# Side-chain replacements in a nanobody designed against a DGC domain protein

The target was a DGC domain protein from Colwelliaceae.

Target sequence: MSNVHKLSKIISDEKNCKPIVYSCSGCSNLAQMAHNISLTLDGDGIAEMSCVAGVVGKIEPIMAMANSGRPIIAIDGCALGCTKACLDKSGIKTDHYFKISDLGFEKRDKWDDSLTENTVAMKSVYASLIEAGIGFTQ

Starting nanobody, numbered sequentially like the target: EVQLVESGGGLVQPGGSLRLSCAASGGTFSIYAMGWFRQAPGKEREFVAAIYLRSGITAYADSVKGRFTISADNSKNTAYLQMNSLKPEDTAVYYCAKRDAGNETDWGQGTLVTVSS

A model of the two together, with the target as the first chain:
């Protein structure tokens, strides 16, 4: 018996629910990777990149976006988890959280980032988001 | 109106290979991602592979990593799934999916892949 039942009449509300992505602003290789992933998610139409500093600063248009009800993606580079902490303290719940250091990469200087590490991190985030229903909907 | 047409499914022995194709037709906005999902009898549809056309990023489900390869030909609006080292558990209907700037997912009709001795 096939249960390919879906909310097949996906009402156009999915168009208005594109996730917002925030990344850390640190200066390490891990922070650069987090930023690169956020930028690429925006460029690929998966999410809209916004500014965590504007959330902390309570800047009206940025807070309006952050409080819009859209899914929130947060990407931190290192174990300190600064992006998550900033969002939490501003009352913004994170729906999808990634910490690049959890992939086992060493924190190094920003000039010492690796194409291989960037690729691994990028693919890991993309797969996780797709499996969570971000990007392709039933 | 966009249509997605899958082809290349069939019956193959374990350890064999198949190559699926998915061609998008009909005038649409730029395609930014194409992907493959599969559904075995009695199971939910599950992600298999995706490719993002601007970045070139590919993503794979853990169950197919190292065995399946997704690629795309942007000039033909076509995605390909090369499936190697096929196992009986890969038996499913394989669906192509596409996303464009409108954030809508378009689905193909599906093509059956059967891996059996």
């Amino acid at each position: 018996m096939s249960n390919v039942h879906k909310l097949s009449k996906i009402i156009s509300d999915e168009k208005n629910c594109k996730p917002i992505v925030y990344s850390c602003s640190g200066c390490s290789n891990l922070a650069q990777m987090a930023h690169n992933i956020s930028l690429t998610l925006d460029g690929d139409g998966i999410a809209e990149m916004s500014c965590v500093a504007g959330v902390v600063g309570k800047i009206e248009p940025i807070m309006a976006m952050a409080n819009s009800g859209r899914p929130i993606i947060a990407i931190d580079g290192c174990a300190l988890g600064c992006t998550k902490a900033c969002l939490d303290k501003s009352g913004i719940k994170t729906d999808h959280y990634f910490k690049i250091s959890d992939l086992g990469f060493e924190k190094r200087d920003k000039w010492d980032d690796s194409l291989t590490e960037n690729t691994v991190a990028m693919k890991s985030v993309y797969a996780s988001l797709i499996e969570a229903g971000i990007g392709f909907t039933q | 109106e966009v249509q997605l047409v899958e082809s290349g499914g069939g019956l193959v022995q374990p350890g064999g290979s198949l190559r699926l194709s998915c061609a998008a037709s009909g005038g649409t906005f730029s395609i930014y991602a194409m992907g493959w999902f599969r559904q075995a009898p009695g199971k939910e549809r599950e992600f298999v592979a995706a490719i993002y056309l601007r970045s070139g990023i590919t993503a794979y489900a853990d169950s197919v990593k190292g065995r399946f390869t997704i690629s795309a030909d942007n000039s033909k609006n076509t995605a390909y799934l090369q499936m190697n080292s096929l196992k009986p558990e890969d038996t499913a209907v394989y669906y192509c999916a596409k996303r464009d700037a409108g954030n809508e997912t378009d689905w193909g009709q599906g093509t059956l892949v059967t891996v059996s001795s």

All structures and changes in binding were predicted by computation, and none was confirmed by measurement.

## Round 1: A33G and T58E

When the binder underwent A33G and T58E, its complex with the target was predicted to form more readily. Ala33 in CDR1 had rested against target Phe136, which glycine only grazed, while position 58 in CDR2 stayed marginal to target Lys123. Binder Tyr52 exchanged target Ile130 for Phe136, and framework residues Phe37 and Phe47 gained contact with target Ile130 and Ala127, respectively. Removing a methyl group may have let the surfaces settle together, although neither replacement was tested alone. This variant became the working design.

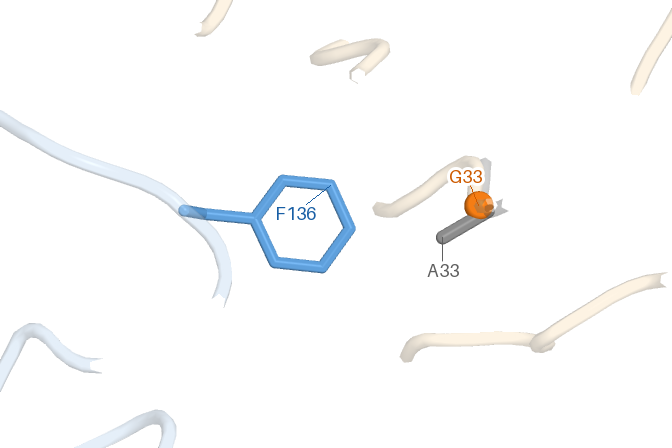
A33G beside target Phe136, with the old side chain in gray, the new one in orange and target residues in blue. Dashes in these pictures mark polar contacts in a single prediction; only those that persist from model to model count as bonds in the text.

## Round 2: G35Y

Variant G35Y behaved in the model as a severely compromised binder and was discarded. Gly35 in CDR1 had lain just within reach of target Phe136, and with tyrosine there the binder could not be placed reliably. The large ring probably took up space that Phe136 needed.

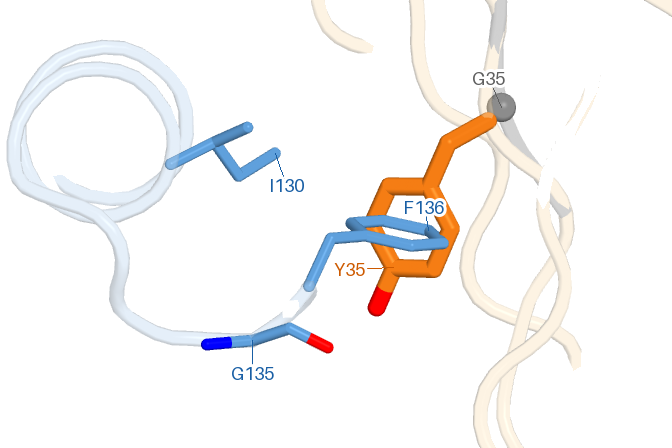
G35Y laid onto the earlier pose, with target Ile130, Gly135 and Phe136.

## Round 3: I57F and R99S

The binder with I57F and R99S was a far weaker predicted hit than the working design, which was retained. In CDR2, Ile57 had lain against target Met122 and Tyr126, whereas phenylalanine met Lys123 and Tyr126. In CDR3, Arg99 had hydrogen-bonded to the backbone of target Gly45 and Gly135; the much shorter serine kept only a contact with Phe136. Binder Phe37 and Phe47 also lost contacts along the target helix at Ala127, Ile130 and Glu131. Either the added bulk or the lost bonds could have been responsible.

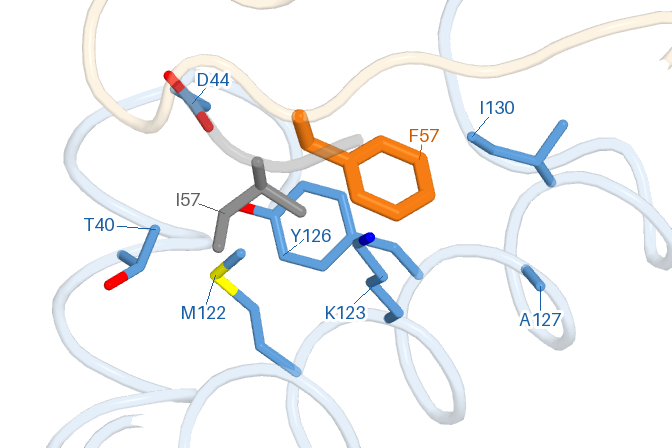
I57F among target residues including Met122, Lys123 and Tyr126.

## Round 4: G33S, S55P and T105I

By the model's reckoning, the variant with G33S, S55P and T105I bound far more weakly than the working design, and it was dropped. No dependable complex emerged. Serine added bulk near target Phe136, proline removed the hydroxyl and backbone NH from a CDR2 residue that had hydrogen-bonded to target Asp44, and isoleucine removed the hydroxyl of CDR3 Thr105, a hydrogen-bond partner of target Thr137. Their effects could not be separated.

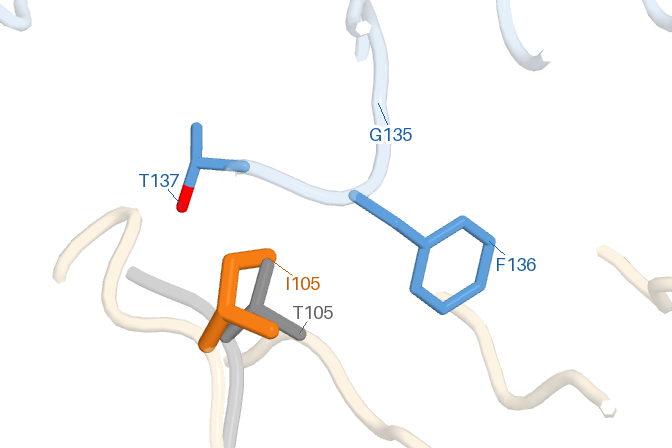
T105I laid onto the earlier pose, with target Gly135, Phe136 and Thr137.

## Round 5: G33T

With G33T, the complex was expected to form less readily, so glycine stayed. Threonine made closer contact with target Phe136, but binder Phe37 lost target Ile130 and binder Phe47 lost Ala127 and Glu131. This partly reversed the changes of round 1, suggesting that a side chain at position 33 held the framework away from the target helix.

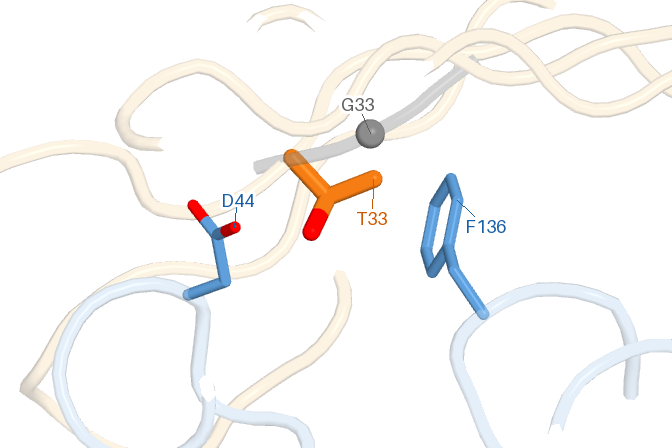
G33T with target Asp44 and Phe136.

## Round 6: G35L, R54H and T105E

The variant carrying G35L, R54H and T105E behaved as a greatly impaired binder in the prediction and was not kept. Its orientation on the target was uncertain. Leucine may have crowded target Phe136, and glutamate put a longer, charged side chain where threonine had bonded to target Thr137. Arg54 in CDR2 had only skimmed target Gly43 and Asp44, so its replacement had less obvious consequences.

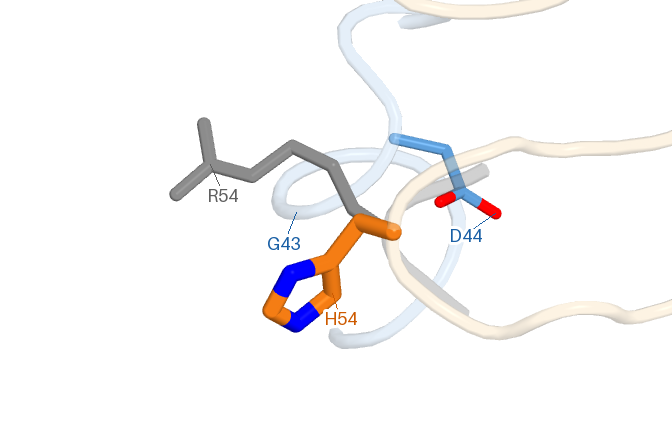
R54H laid onto the earlier pose, with target Gly43 and Asp44.

## Round 7: T105S

The binder with T105S was a much weaker computed hit than the working design, and threonine was retained. Serine still touched target Phe136 and Thr137 and bonded to the Thr137 backbone. It gained a bond to the target Gly135 backbone but lost the one to the Thr137 side chain. Threonine's methyl group may have oriented the hydroxyl while adding nonpolar surface, though these modest contact changes did not fully explain so large a decline.

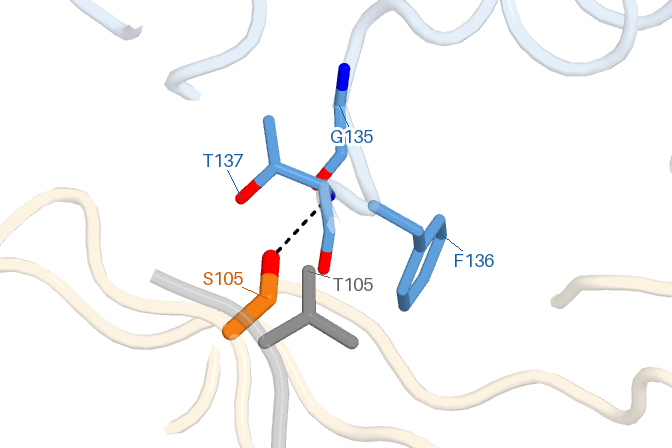
T105S with target Gly135, Phe136 and Thr137.

## Round 8: Y52L, A59L and N103L

The model judged the variant with Y52L, A59L and N103L far weaker than the working design, and it was set aside. No trustworthy binding arrangement was found. Binder Tyr52 had spanned target Asp44, Ile46, Tyr126 and Phe136, a broad patch that leucine might not cover. Ala59 in CDR2 had sat close against target Tyr126 and Ala127, perhaps with little room to grow. Asn103 in CDR3 had bonded to the target Asn16 backbone, which a leucine side chain could not do.

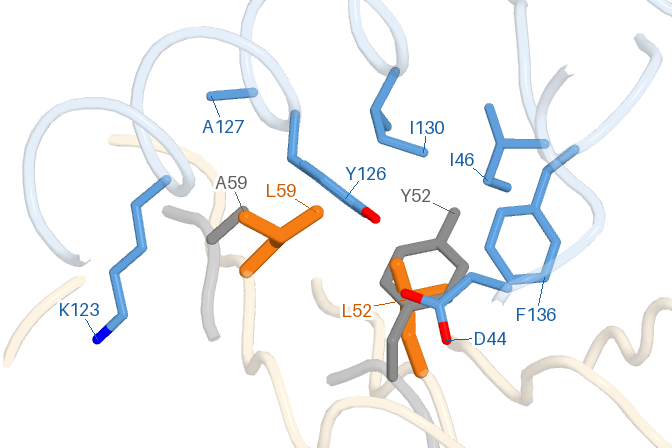
Y52L and A59L with target residues including Ile46, Tyr126, Ala127 and Phe136.

## Round 9: Y32L

After Y32L, the complex was predicted to form more readily. Tyr32 in CDR1 had leaned on target Asp44 and Gly45, which leucine scarcely reached. Hydrogen bonds from binder Arg99 to target Gly45 and from binder Asn103 to target Asn16 also disappeared. The contacts did not explain the gain, but the ring was evidently dispensable. Leu32 entered the working design.

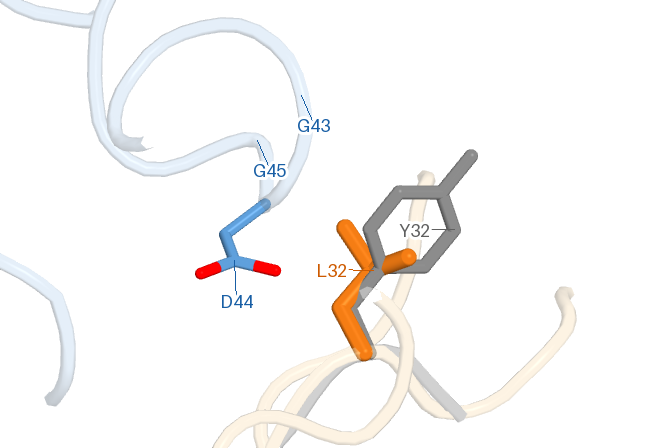
Y32L with target Gly43, Asp44 and Gly45.

## Round 10: L32M and I57L

Variant L32M with I57L behaved as a badly compromised binder in the model, and neither replacement was kept. Methionine restored contact with target Asp44, and Leu57 added target Lys123 to Met122 and Tyr126. However, binder Ala59 lost target Tyr126, and binder Arg54 lost its bond to the target Gly43 backbone. Leucine branches farther from the backbone than isoleucine and may have displaced CDR2, although methionine could have contributed.

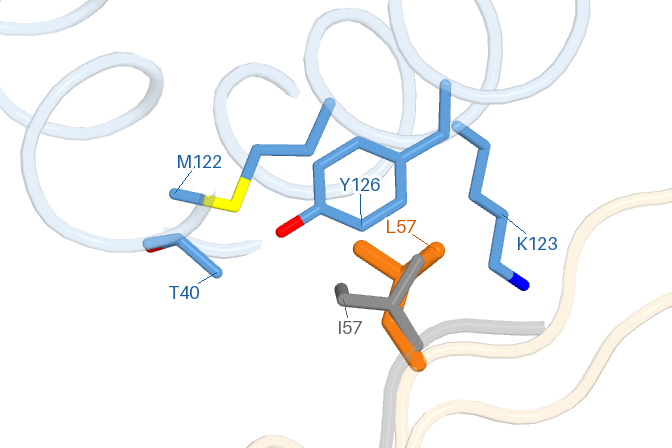
I57L with target Thr40, Met122, Lys123 and Tyr126.

## Round 11: Y52F, I57V and K98F

The binder with Y52F, I57V and K98F was a stronger predicted hit than the working design, and all three replacements were carried forward. Phe52 kept the tyrosine's contacts and added target Ile130, as might be expected if this largely nonpolar patch had no use for a hydroxyl. The smaller Val57 still reached target Met122 and Tyr126. In CDR3, Lys98 had brushed target Phe136, while Phe98 made no persistent contact. Hydrogen bonds nevertheless appeared from binder Arg99, Ala101 and Asn103 to target Gly45, Lys18 and Thr137, respectively, perhaps through a change in loop shape. No single replacement could be credited.

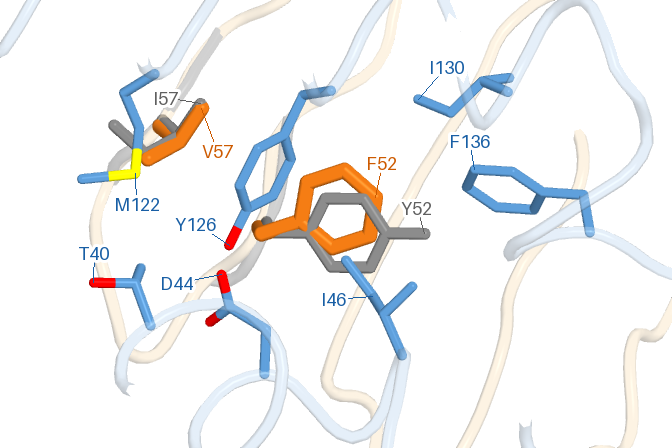
Y52F and I57V with target residues including Ile46, Met122, Tyr126, Ile130 and Phe136.

## Round 12: R99N, N103Y and T105H

By the model's estimate, the variant with R99N, N103Y and T105H was weaker than the working design, which stood unchanged. Asn99 kept the bond to target Gly135 but not to Gly45. Tyr103 lost the bonds to target Cys17 and Thr137, and His105 gave up threonine's close contacts for a glancing one with Thr137. Binder Ala101 and Trp107 lost hydrogen bonds too, suggesting a general loosening around CDR3.

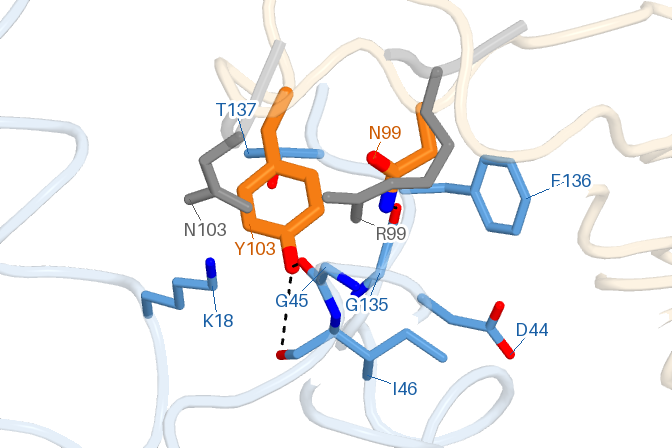
R99N and N103Y with target residues including Gly45, Gly135, Phe136 and Thr137.

## Round 13: S55G and T105N

When the binder took on S55G and T105N, the modelled complex formed far less readily, and the pair was rejected. Gly55 kept its backbone bond to target Asp44 but had no hydroxyl to offer. Asn105, though polar, hardly met target Thr137, and binder Asn103 and Trp107 lost their bonds to that residue, as did Ala101 to target Lys18. Polarity alone seemed unable to substitute for threonine's shape.

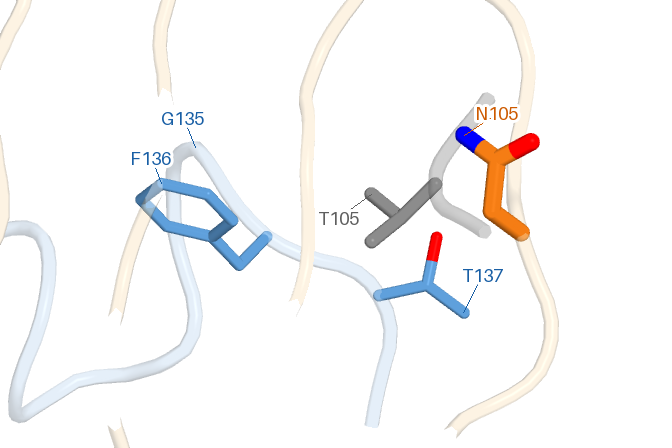
T105N with target Gly135, Phe136 and Thr137.

## Round 14: G35M and V57L

The variant combining G35M and V57L behaved as a far poorer binder in the prediction and went no further. Met35 pressed against target Phe136, and Leu57 again extended to target Lys123. The binder shifted, and its Phe37 and Phe47 lost contacts with target Ala127, Ile130 and Glu131. Either larger side chain may have acted as a wedge.

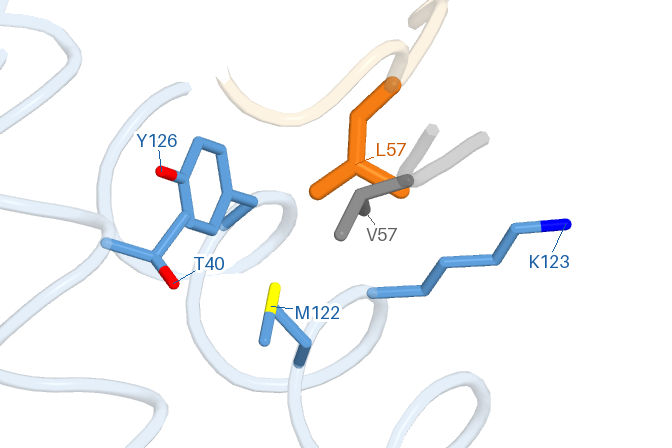
V57L with target Thr40, Met122, Lys123 and Tyr126.

## Round 15: A59I and R99G

The binder with A59I and R99G was a much weaker predicted hit than the working design and was discarded. Ile59 added target Lys123 and Ile130 to alanine's contacts, while Gly99 lost arginine's bonds to target Gly45 and Gly135. The binder again moved and lost framework contacts with the helix, plausibly because it was pushed outward at position 59, less well anchored at position 99, or both.

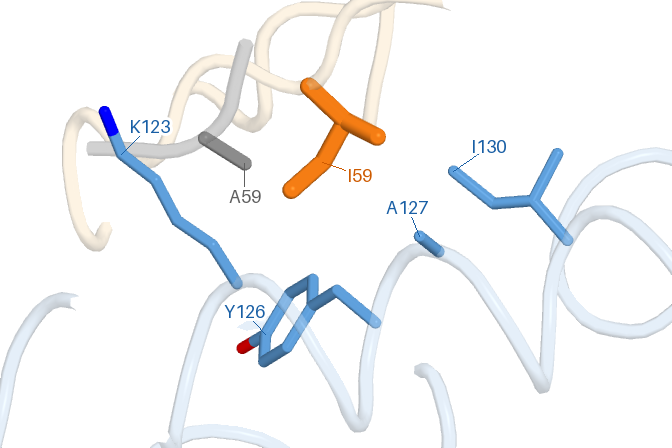
A59I with target Lys123, Tyr126, Ala127 and Ile130.

## The final design

The best design was that of round 11, carrying Y32L, A33G, Y52F, I57V, T58E and K98F. It was predicted to bind far better than the starting nanobody, and its interface was modelled with confidence.

Final sequence: EVQLVESGGGLVQPGGSLRLSCAASGGTFSILGMGWFRQAPGKEREFVAAIFLRSGVEAYADSVKGRFTISADNSKNTAYLQMNSLKPEDTAVYYCAFRDAGNETDWGQGTLVTVSS

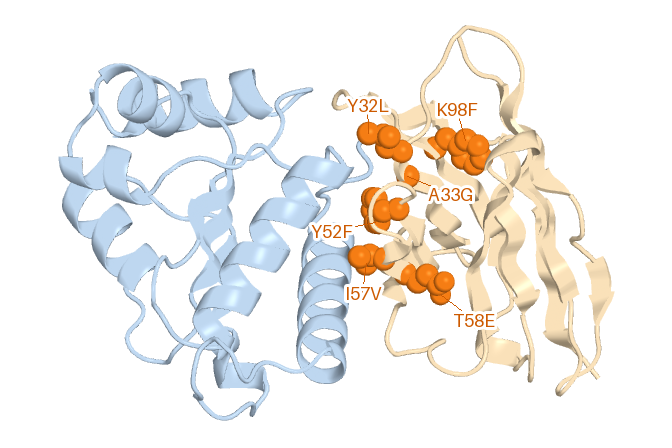
The final complex, with the target in pale blue, the binder in pale orange and side chains that differ from the start as orange spheres.

## What the predictions favored

The predictions favored a nonpolar surface fitted closely around target Phe136 and the helix from Met122 to Glu131. Binder Phe37, Phe47 and Phe52 supplied the aromatic contacts, while Ala50 and Ala97 met Phe136, and Val57 and Ala59 lay along the helix. Glycine was preferred at binder positions 33 and 35, and leucine over tyrosine at 32.

The favored polar anchors were binder Ser55 at target Asp44, the long Arg99 reaching the backbone of target Gly45 and Gly135, and Thr105 at target Thr137, supported by binder Asn103 and Trp107. At position 105, even serine was predicted to be a poor substitute.

The predictions argued against adding bulk at binder positions 33, 35 and 59, placing leucine or phenylalanine at 57, and shortening 55 or 99, although for 55, 57, 59 and 99 the evidence came only from combined replacements. Extra contact at one residue was repeatedly accompanied by lost contact elsewhere, particularly between the binder's framework and the target helix.